The target was an Lcl C-terminal domain-containing protein.

Target sequence: MSQPKYIKIGADGAHLPDDATEWVAVHLPEHGLTFSATSVVDEDVPHADCEAACKALTLTGHSDWDLPTIDELQLLIDRSRYNPAIDTDFFRDIQSDWYWSKTPAAWSSSAAWLVGFYIGSVSYYRRHGGGFALAVRRSGQ

Starting antibody Fv, with heavy (HC) and light (LC) chains each numbered sequentially: VH: EVQLVESGGGLVQPGGSLRLSCAASGFTFSRFDMSWVRQAPGKGPEWVANILFYNNYTHYVDSVKGRFTISRDNAKNSLYLQMNSLRAEDTAVYYCARAESPGFEYDYWGQGTLVTVSS VL: DIQMTQSPSSLSASVGDRVTVTCRASEFISKRVNWYQQKPGKAPKVLIYAASYLQSGVPSRFSGSGSGTDFTLTISSLQPEDFATYYCQQHKLGIVTFGQGTKLEIK

Structure prediction before any mutation:
Amino acid sequence: MSQPKYIKIGADGAHLPDDATEWVAVHLPEHGLTFSATSVVDEDVPHADCEAACKALTLTGHSDWDLPTIDELQLLIDRSRYNPAIDTDFFRDIQSDWYWSKTPAAWSSSAAWLVGFYIGSVSYYRRHGGGFALAVRRSGQ
Amino acid sequence: EVQLVESGGGLVQPGGSLRLSCAASGFTFSRFDMSWVRQAPGKGPEWVANILFYNNYTHYVDSVKGRFTISRDNAKNSLYLQMNSLRAEDTAVYYCARAESPGFEYDYWGQGTLVTVSS
Amino acid sequence: DIQMTQSPSSLSASVGDRVTVTCRASEFISKRVNWYQQKPGKAPKVLIYAASYLQSGVPSRFSGSGSGTDFTLTISSLQPEDFATYYCQQHKLGIVTFGQGTKLEIK
Repeated sequence: MSQPKYIKIGADGAHLPDDATEWVAVHLPEHGLTFSATSVVDEDVPHADCEAACKALTLTGHSDWDLPTIDELQLLIDRSRYNPAIDTDFFRDIQSDWYWSKTPAAWSSSAAWLVGFYIGSVSYYRRHGGGFALAVRRSGQ
Repeated sequence: EVQLVESGGGLVQPGGSLRLSCAASGFTFSRFDMSWVRQAPGKGPEWVANILFYNNYTHYVDSVKGRFTISRDNAKNSLYLQMNSLRAEDTAVYYCARAESPGFEYDYWGQGTLVTVSS
Repeated sequence: DIQMTQSPSSLSASVGDRVTVTCRASEFISKRVNWYQQKPGKAPKVLIYAASYLQSGVPSRFSGSGSGTDFTLTISSLQPEDFATYYCQQHKLGIVTFGQGTKLEIK
């Protein structure tokens, strides 16, 4: 059939086979998006810290990583699983917890949208609250 | 003015059923996670169930799984709790509570409705 | 399930006293703790969210601290209206657990 949903990406940016045991990022060829394979923060932190962590990231030889929009982050939800609701064959060490997006809540700039990978929830939270982050990189920027 | 009004409590025999309702007003109901929280006489609150606003996903405390069902009707601004196979330990005041965010900060509570399960 | 254990179960104090109530989680929950006050015949009222942030309209004499497993609610100078039962509440993983409560009584 056609394109795979996910492709493992090595530290040098190489596309890897599905059975690779070492990779640092996950590419979504249908969407032209590449996500970090793990959280860019070690514990849940405020939204601003997650933004800063993405800006500071150098991965796959690139430094144009960003916090995903809520629409981009939702692409990773796999509700056929839970605890976490994400494909753990590709995303490593994922906490069954809340992950920040860059999308502000339309009614308040002090809140932003996020995804909960426990059951694949979408909600919003005050930016002072804690969350993890997966970084994203977009093709054709 | 945010208001939450519970109804449907009462006296029921063990093994019986009740359906609780919560009428919401004064806020955009469809954008909030909602929970049922119960409090037995002389005890602290116990979370029973929640229903998430985005995808209507539900969670339950272990003691009610398979017996209770939380649901919502956003068109009617209403939250429900169907309680089946009731036991004496389910006796409590049941509160409808609004969660401000995924932090489950219950910032508005109803007045509560008493459920008594007794032979 | 994550259990929340409060200490003490009850506490006697005088107006003007500094009071602390502690809460311990059975596992790491970061800062995912809220604190509530409940007076007889009323529903609980949230005081503190995210372990240390004051809810709007709550007096500044209330404060919260802690991260990980150990959390503290402090009232810096007790007022007559502060005699109530206090609960901590965790919300990690979208599952909610309340502590058993600390009843604060007038001495």

All structures and binding outcomes were computed with a model rather than measured.

## Trial 1: HC Tyr57

The HC tyrosine 57 to tryptophan variant was compared with the starting design, and its predicted binding was judged equivalent. Both side chains at this CDR-H2 position rested against target Ile119. The larger ring found no new partner, and the starting design remained the current lead.

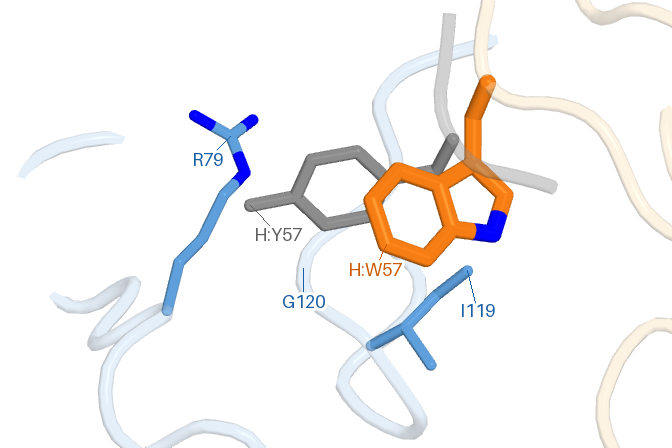
HC tyrosine 57 (gray) to tryptophan (orange), with target Arg79, Ile119 and Gly120 (blue). Only one of the repeated predictions is pictured each time, with dashes for its possible hydrogen bonds; the text goes by what most predictions agree on, which may be fewer bonds.

## Trial 2: HC Tyr57

Changing HC tyrosine 57 to isoleucine gave a predicted affinity gain. Isoleucine kept the contact with target Ile119 and added Ser121, suggesting that its branched shape fitted this surface. Elsewhere, HC Glu100 replaced HC Pro102 against target Tyr124, and HC Glu105 gained a hydrogen bond to target Tyr125. The variant became the current lead.

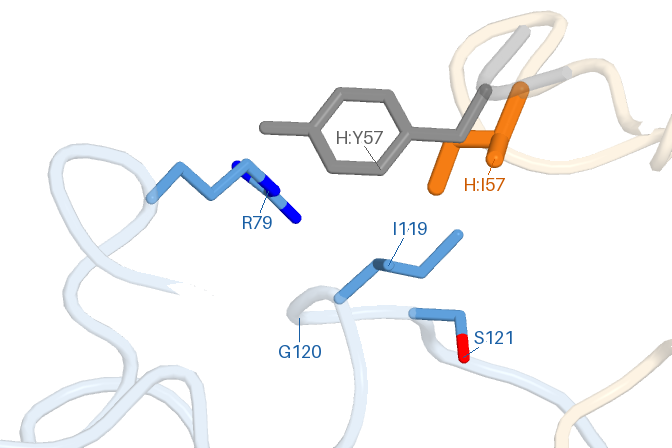
HC tyrosine 57 to isoleucine, with target Arg79, Ile119, Gly120 and Ser121.

## Trial 3: HC Ile57

After substitution of HC isoleucine 57 to leucine, the antibody was predicted to bind more loosely. Leucine touched target Ile119 but lost Ser121. Because these hydrophobic side chains are isomers that branch at different carbons, shape probably made the difference. Isoleucine was retained.

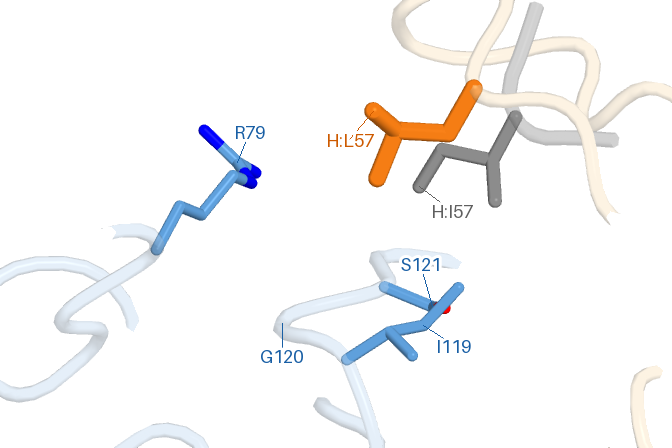
HC isoleucine 57 to leucine, with target Arg79, Ile119, Gly120 and Ser121.

## Trial 4: HC Arg31

With HC arginine 31 to isoleucine included, the binder was expected to track the current lead closely. Either residue at this CDR-H1 position lay against target Trp107 and made a backbone hydrogen bond to target Tyr124. Neither interaction appeared to need a positive charge. The substitution was not carried forward.

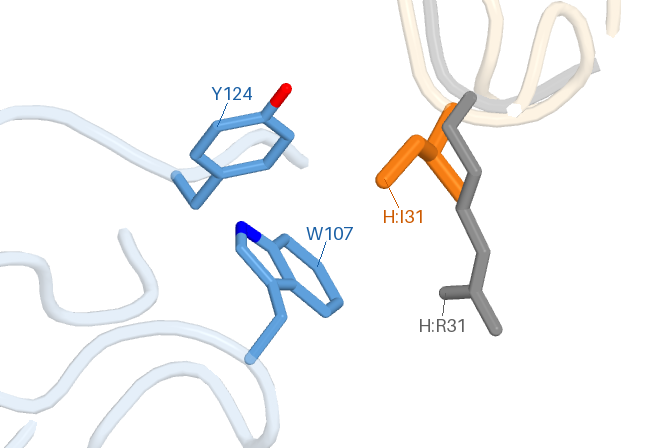
HC arginine 31 to isoleucine, with target Trp107 and Tyr124.

## Trial 5: HC Ile57, LC Arg32 and LC Leu93

HC isoleucine 57 to alanine, LC arginine 32 to glycine and LC leucine 93 to isoleucine together gave weaker predicted binding than the current lead. The variant could not be placed reliably on the target.

In the lead, HC Ile57 touched target Ile119 and Ser121, and LC Leu93 in CDR-L3 touched target Ser96 and Tyr118. LC Arg32 in CDR-L1 formed salt bridges with target Asp44 and Asp97 and a hydrogen bond to the target Gly130 backbone. Removing that charge was plausibly costly, but no substitution was tested alone. None was kept.

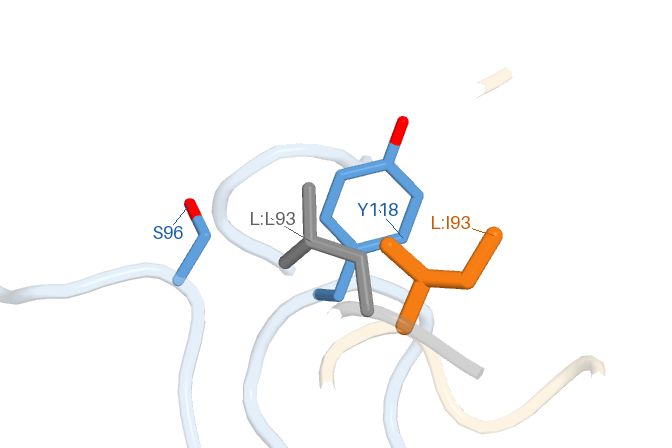
LC leucine 93 to isoleucine, with target Ser96 and Tyr118.

## Trial 6: HC Tyr54

The HC tyrosine 54 to valine variant was assessed against the current lead, and its modelled binding was far worse. This CDR-H2 tyrosine had hydrogen-bonded to target Gln74 and packed against target Val122. No dependable pose emerged for the variant, but valine lacks both the hydroxyl and the reach of tyrosine, which may explain the loss. Tyrosine stayed.

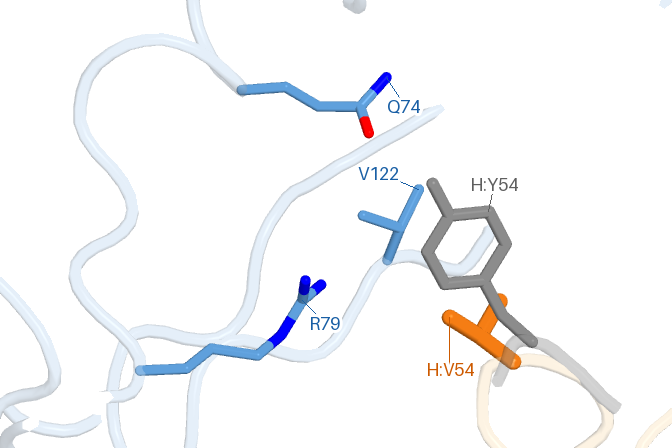
HC tyrosine 54 to valine, with target Gln74, Arg79 and Val122.

## Trial 7: HC Tyr54

Changing HC tyrosine 54 to leucine produced a large predicted affinity loss and was not adopted. The bound geometry was again uncertain. Leucine is longer than valine but equally unable to replace the hydrogen bond to target Gln74, suggesting that this site needed the aromatic ring, its hydroxyl or both.

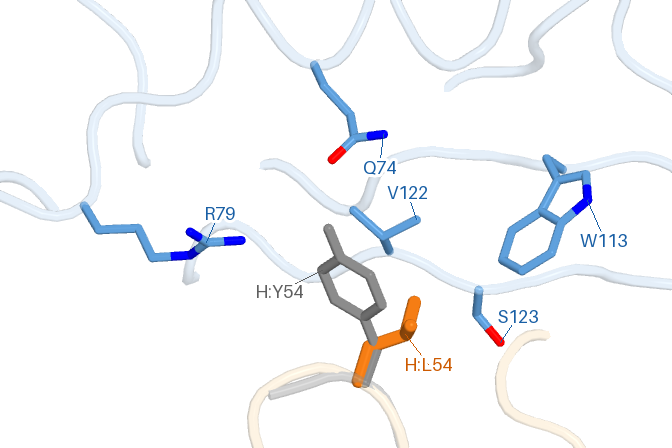
HC tyrosine 54 to leucine, overlaid on the earlier design's pose, with target Gln74, Arg79, Trp113, Val122 and Ser123.

## Trial 8: LC Tyr49

After substitution of LC tyrosine 49 to phenylalanine, binding was predicted to be looser. This framework tyrosine had lain against target Arg126. Only its hydroxyl was removed, hinting that a polar tip suited the site, but the packing contact alone did not explain the result and the variant had no reliable pose. The current lead was unchanged.

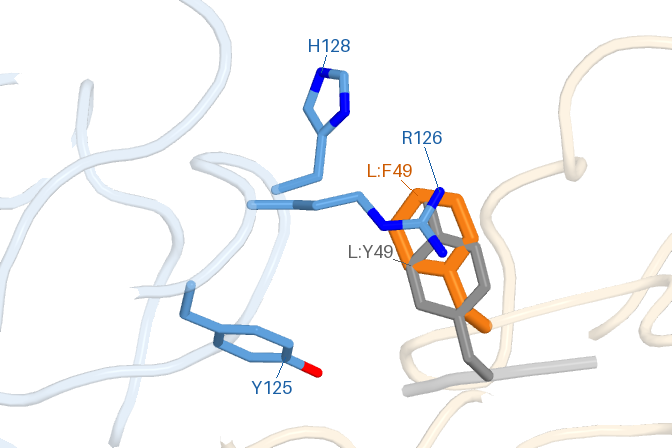
LC tyrosine 49 to phenylalanine, with target Tyr125, Arg126 and His128.

## Trial 9: LC Leu93

Carrying LC leucine 93 to lysine, the binder was expected to perform about as well as the current lead. Lysine kept the contact with target Tyr118 but lost Ser96, and HC Glu100 no longer touched target Tyr124. The hydrocarbon stem of lysine may have stood in for leucine against the aromatic ring. Leucine was retained.

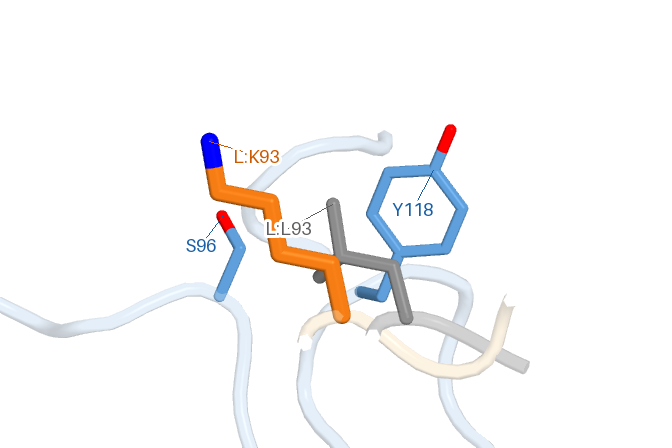
LC leucine 93 to lysine, with target Ser96 and Tyr118.

## Trial 10: HC Pro102, LC Ala50 and LC Tyr53

HC proline 102 to serine, LC alanine 50 to lysine and LC tyrosine 53 to histidine together gave far weaker computed binding than the current lead. HC Pro102 in CDR-H3 had nestled against target Trp98, Leu114 and Tyr125. In CDR-L2, LC Ala50 had grazed target Tyr125, and LC Tyr53 had rested on target His128.

Serine may have sacrificed hydrophobic contact and loop rigidity, and lysine may have crowded the interface. The variant's placement was uncertain, however, and the individual effects could not be separated. All were discarded.

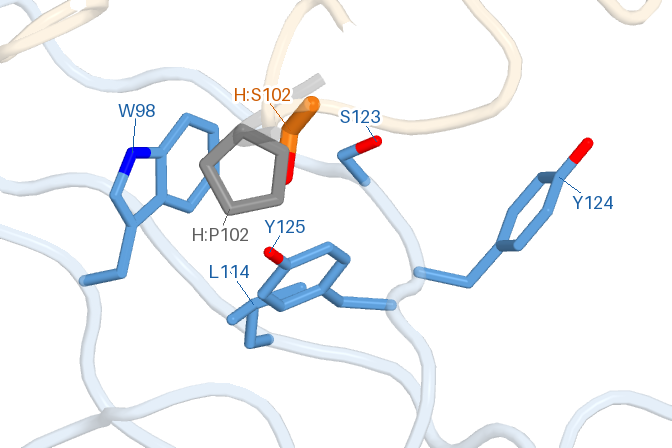
HC proline 102 to serine, overlaid on the earlier design's pose, with target Trp98, Leu114, Ser123, Tyr124 and Tyr125.

## Trial 11: HC Gly103

The HC glycine 103 to tyrosine variant was compared with the current lead, and its predicted binding was judged better. This CDR-H3 glycine had only brushed target Tyr125. Tyrosine packed against target Trp98 and Tyr125 and hydrogen-bonded to the target Gly130 backbone, apparently filling unused space beside an aromatic patch.

HC Tyr54 also shifted its hydrogen bond from target Gln74 to Arg79 and packed against that arginine, while HC Ser101 gained contact with target Tyr125. HC Ile57 lost target Ser121, and HC Glu100 lost target Tyr124. The variant became the current lead.

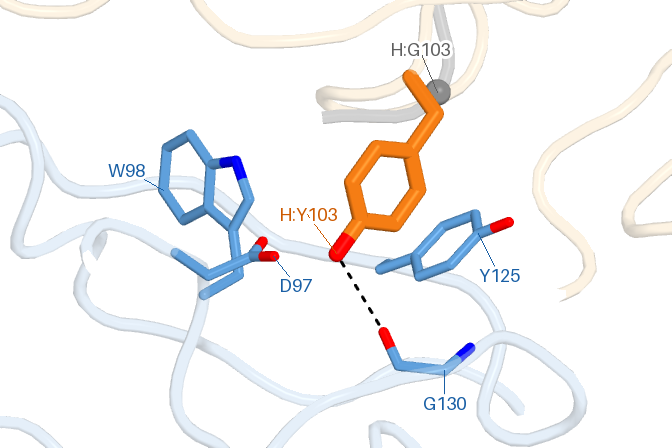
HC glycine 103 to tyrosine, with target Asp97, Trp98, Tyr125 and Gly130.

## Trial 12: HC Asn55

Changing HC asparagine 55 to aspartate led to a large loss of predicted affinity. This CDR-H2 asparagine had no persistent target contact, and the variant could not be positioned with confidence, so contacts offered no explanation. The added negative charge might have disturbed the loop carrying HC Phe53 and Tyr54. Asparagine was kept.

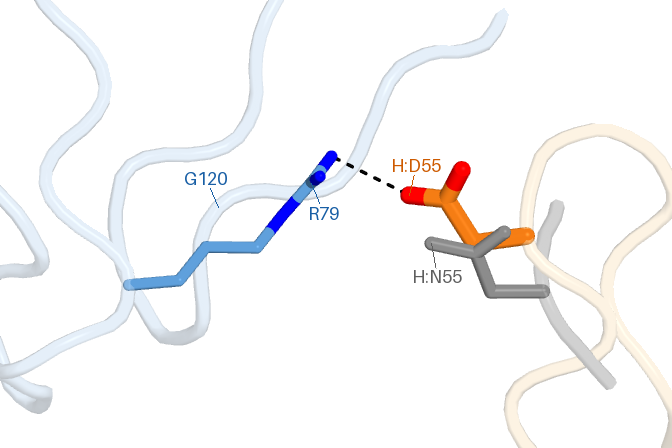
HC asparagine 55 to aspartate, with target Arg79 and Gly120.

## Trial 13: HC Phe32, Ile57 and Glu100

After the HC substitutions phenylalanine 32 to tyrosine, isoleucine 57 to phenylalanine and glutamate 100 to glutamine, the antibody was predicted to bind more tightly. HC position 32 in CDR-H1 only skimmed target Tyr124 before and after. HC Phe57 kept target Ile119 and regained Ser121. In CDR-H3, HC Gln100 made only marginal contact with target Arg126, against which the glutamate had packed. HC Arg31 gained packing against target Tyr124.

The restored Ser121 contact echoed trial 2, but the gain could not be assigned to any one substitution. All three entered the current lead.

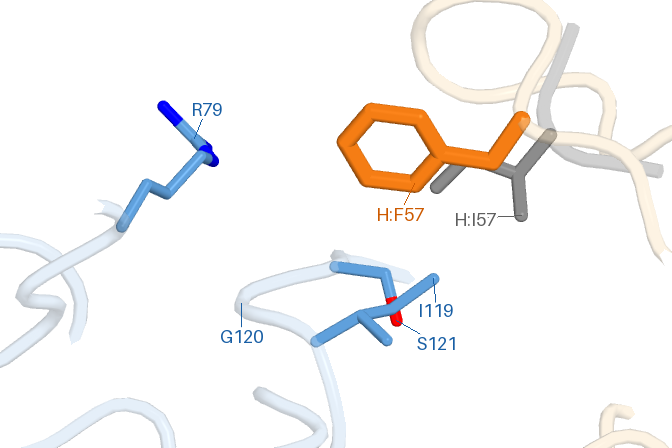
HC isoleucine 57 to phenylalanine, with target Arg79, Ile119, Gly120 and Ser121.

## Trial 14: LC Ile95

With LC isoleucine 95 to proline included, the binder was expected to fall far short of the current lead. Neither residue at this CDR-L3 position contacted the target consistently. However, HC Tyr54 lost its hydrogen bond and packing with target Arg79, and HC Arg31 lost its packing against target Tyr124.

New hydrogen bonds from HC Ser101 to target Ser123 and from LC Gln55 to target Arg126 did not appear to compensate, nor did packing of HC Gln100 against that arginine. Proline may have reshaped the loop and shifted the interface indirectly. Isoleucine was retained.

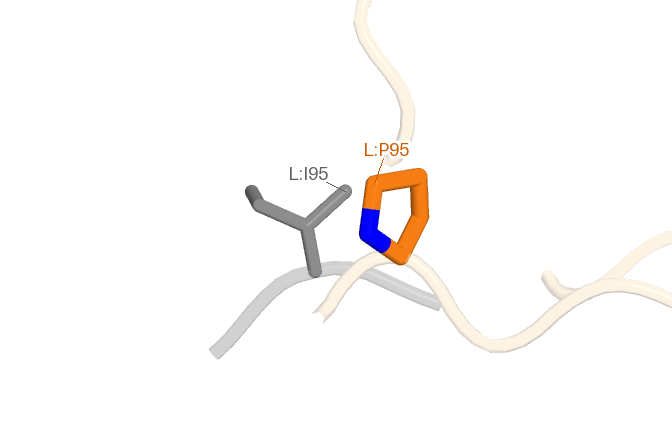
LC isoleucine 95 to proline, with no target residue near enough to be drawn.

## Final design

The best design came from trial 13 and had a confidently modelled interface, with far better predicted binding than the start. Its net substitutions, all in the HC, were phenylalanine 32 to tyrosine, tyrosine 57 to phenylalanine, glutamate 100 to glutamine and glycine 103 to tyrosine.

Final sequence: VH: EVQLVESGGGLVQPGGSLRLSCAASGFTFSRYDMSWVRQAPGKGPEWVANILFYNNFTHYVDSVKGRFTISRDNAKNSLYLQMNSLRAEDTAVYYCARAQSPYFEYDYWGQGTLVTVSS VL: DIQMTQSPSSLSASVGDRVTVTCRASEFISKRVNWYQQKPGKAPKVLIYAASYLQSGVPSRFSGSGSGTDFTLTISSLQPEDFATYYCQQHKLGIVTFGQGTKLEIK

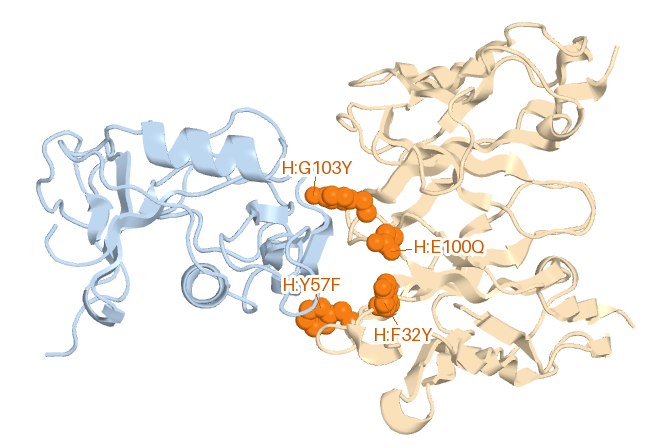
The final complex, with the target in pale blue, the binder in pale orange and side chains that differ from the start as orange spheres.

The predictions favored covering target Trp98 and Tyr125 with a tyrosine at HC 103, alongside HC Pro102. They also favored tyrosine at HC 54, hydrogen-bonding to target Gln74 or Arg79, and a hydrophobic residue at HC 57 shaped to meet target Ile119 and, ideally, Ser121. Tyrosine was preferred to phenylalanine at LC 49. Other contacts were retained but not tested individually: HC Phe53 against target Trp113, Ser123 and Tyr124, positively charged LC Arg32 against target Asp44 and Asp97, and LC Tyr53 against target His128.

HC 31 tolerated isoleucine, and LC 93 tolerated lysine. The predictions disfavored valine or leucine at HC 54, leucine at HC 57, and the combinations that removed LC Arg32 or HC Pro102. They also strongly disfavored aspartate at HC 55 and proline at LC 95, even though the replaced residues had no steady hold on the target.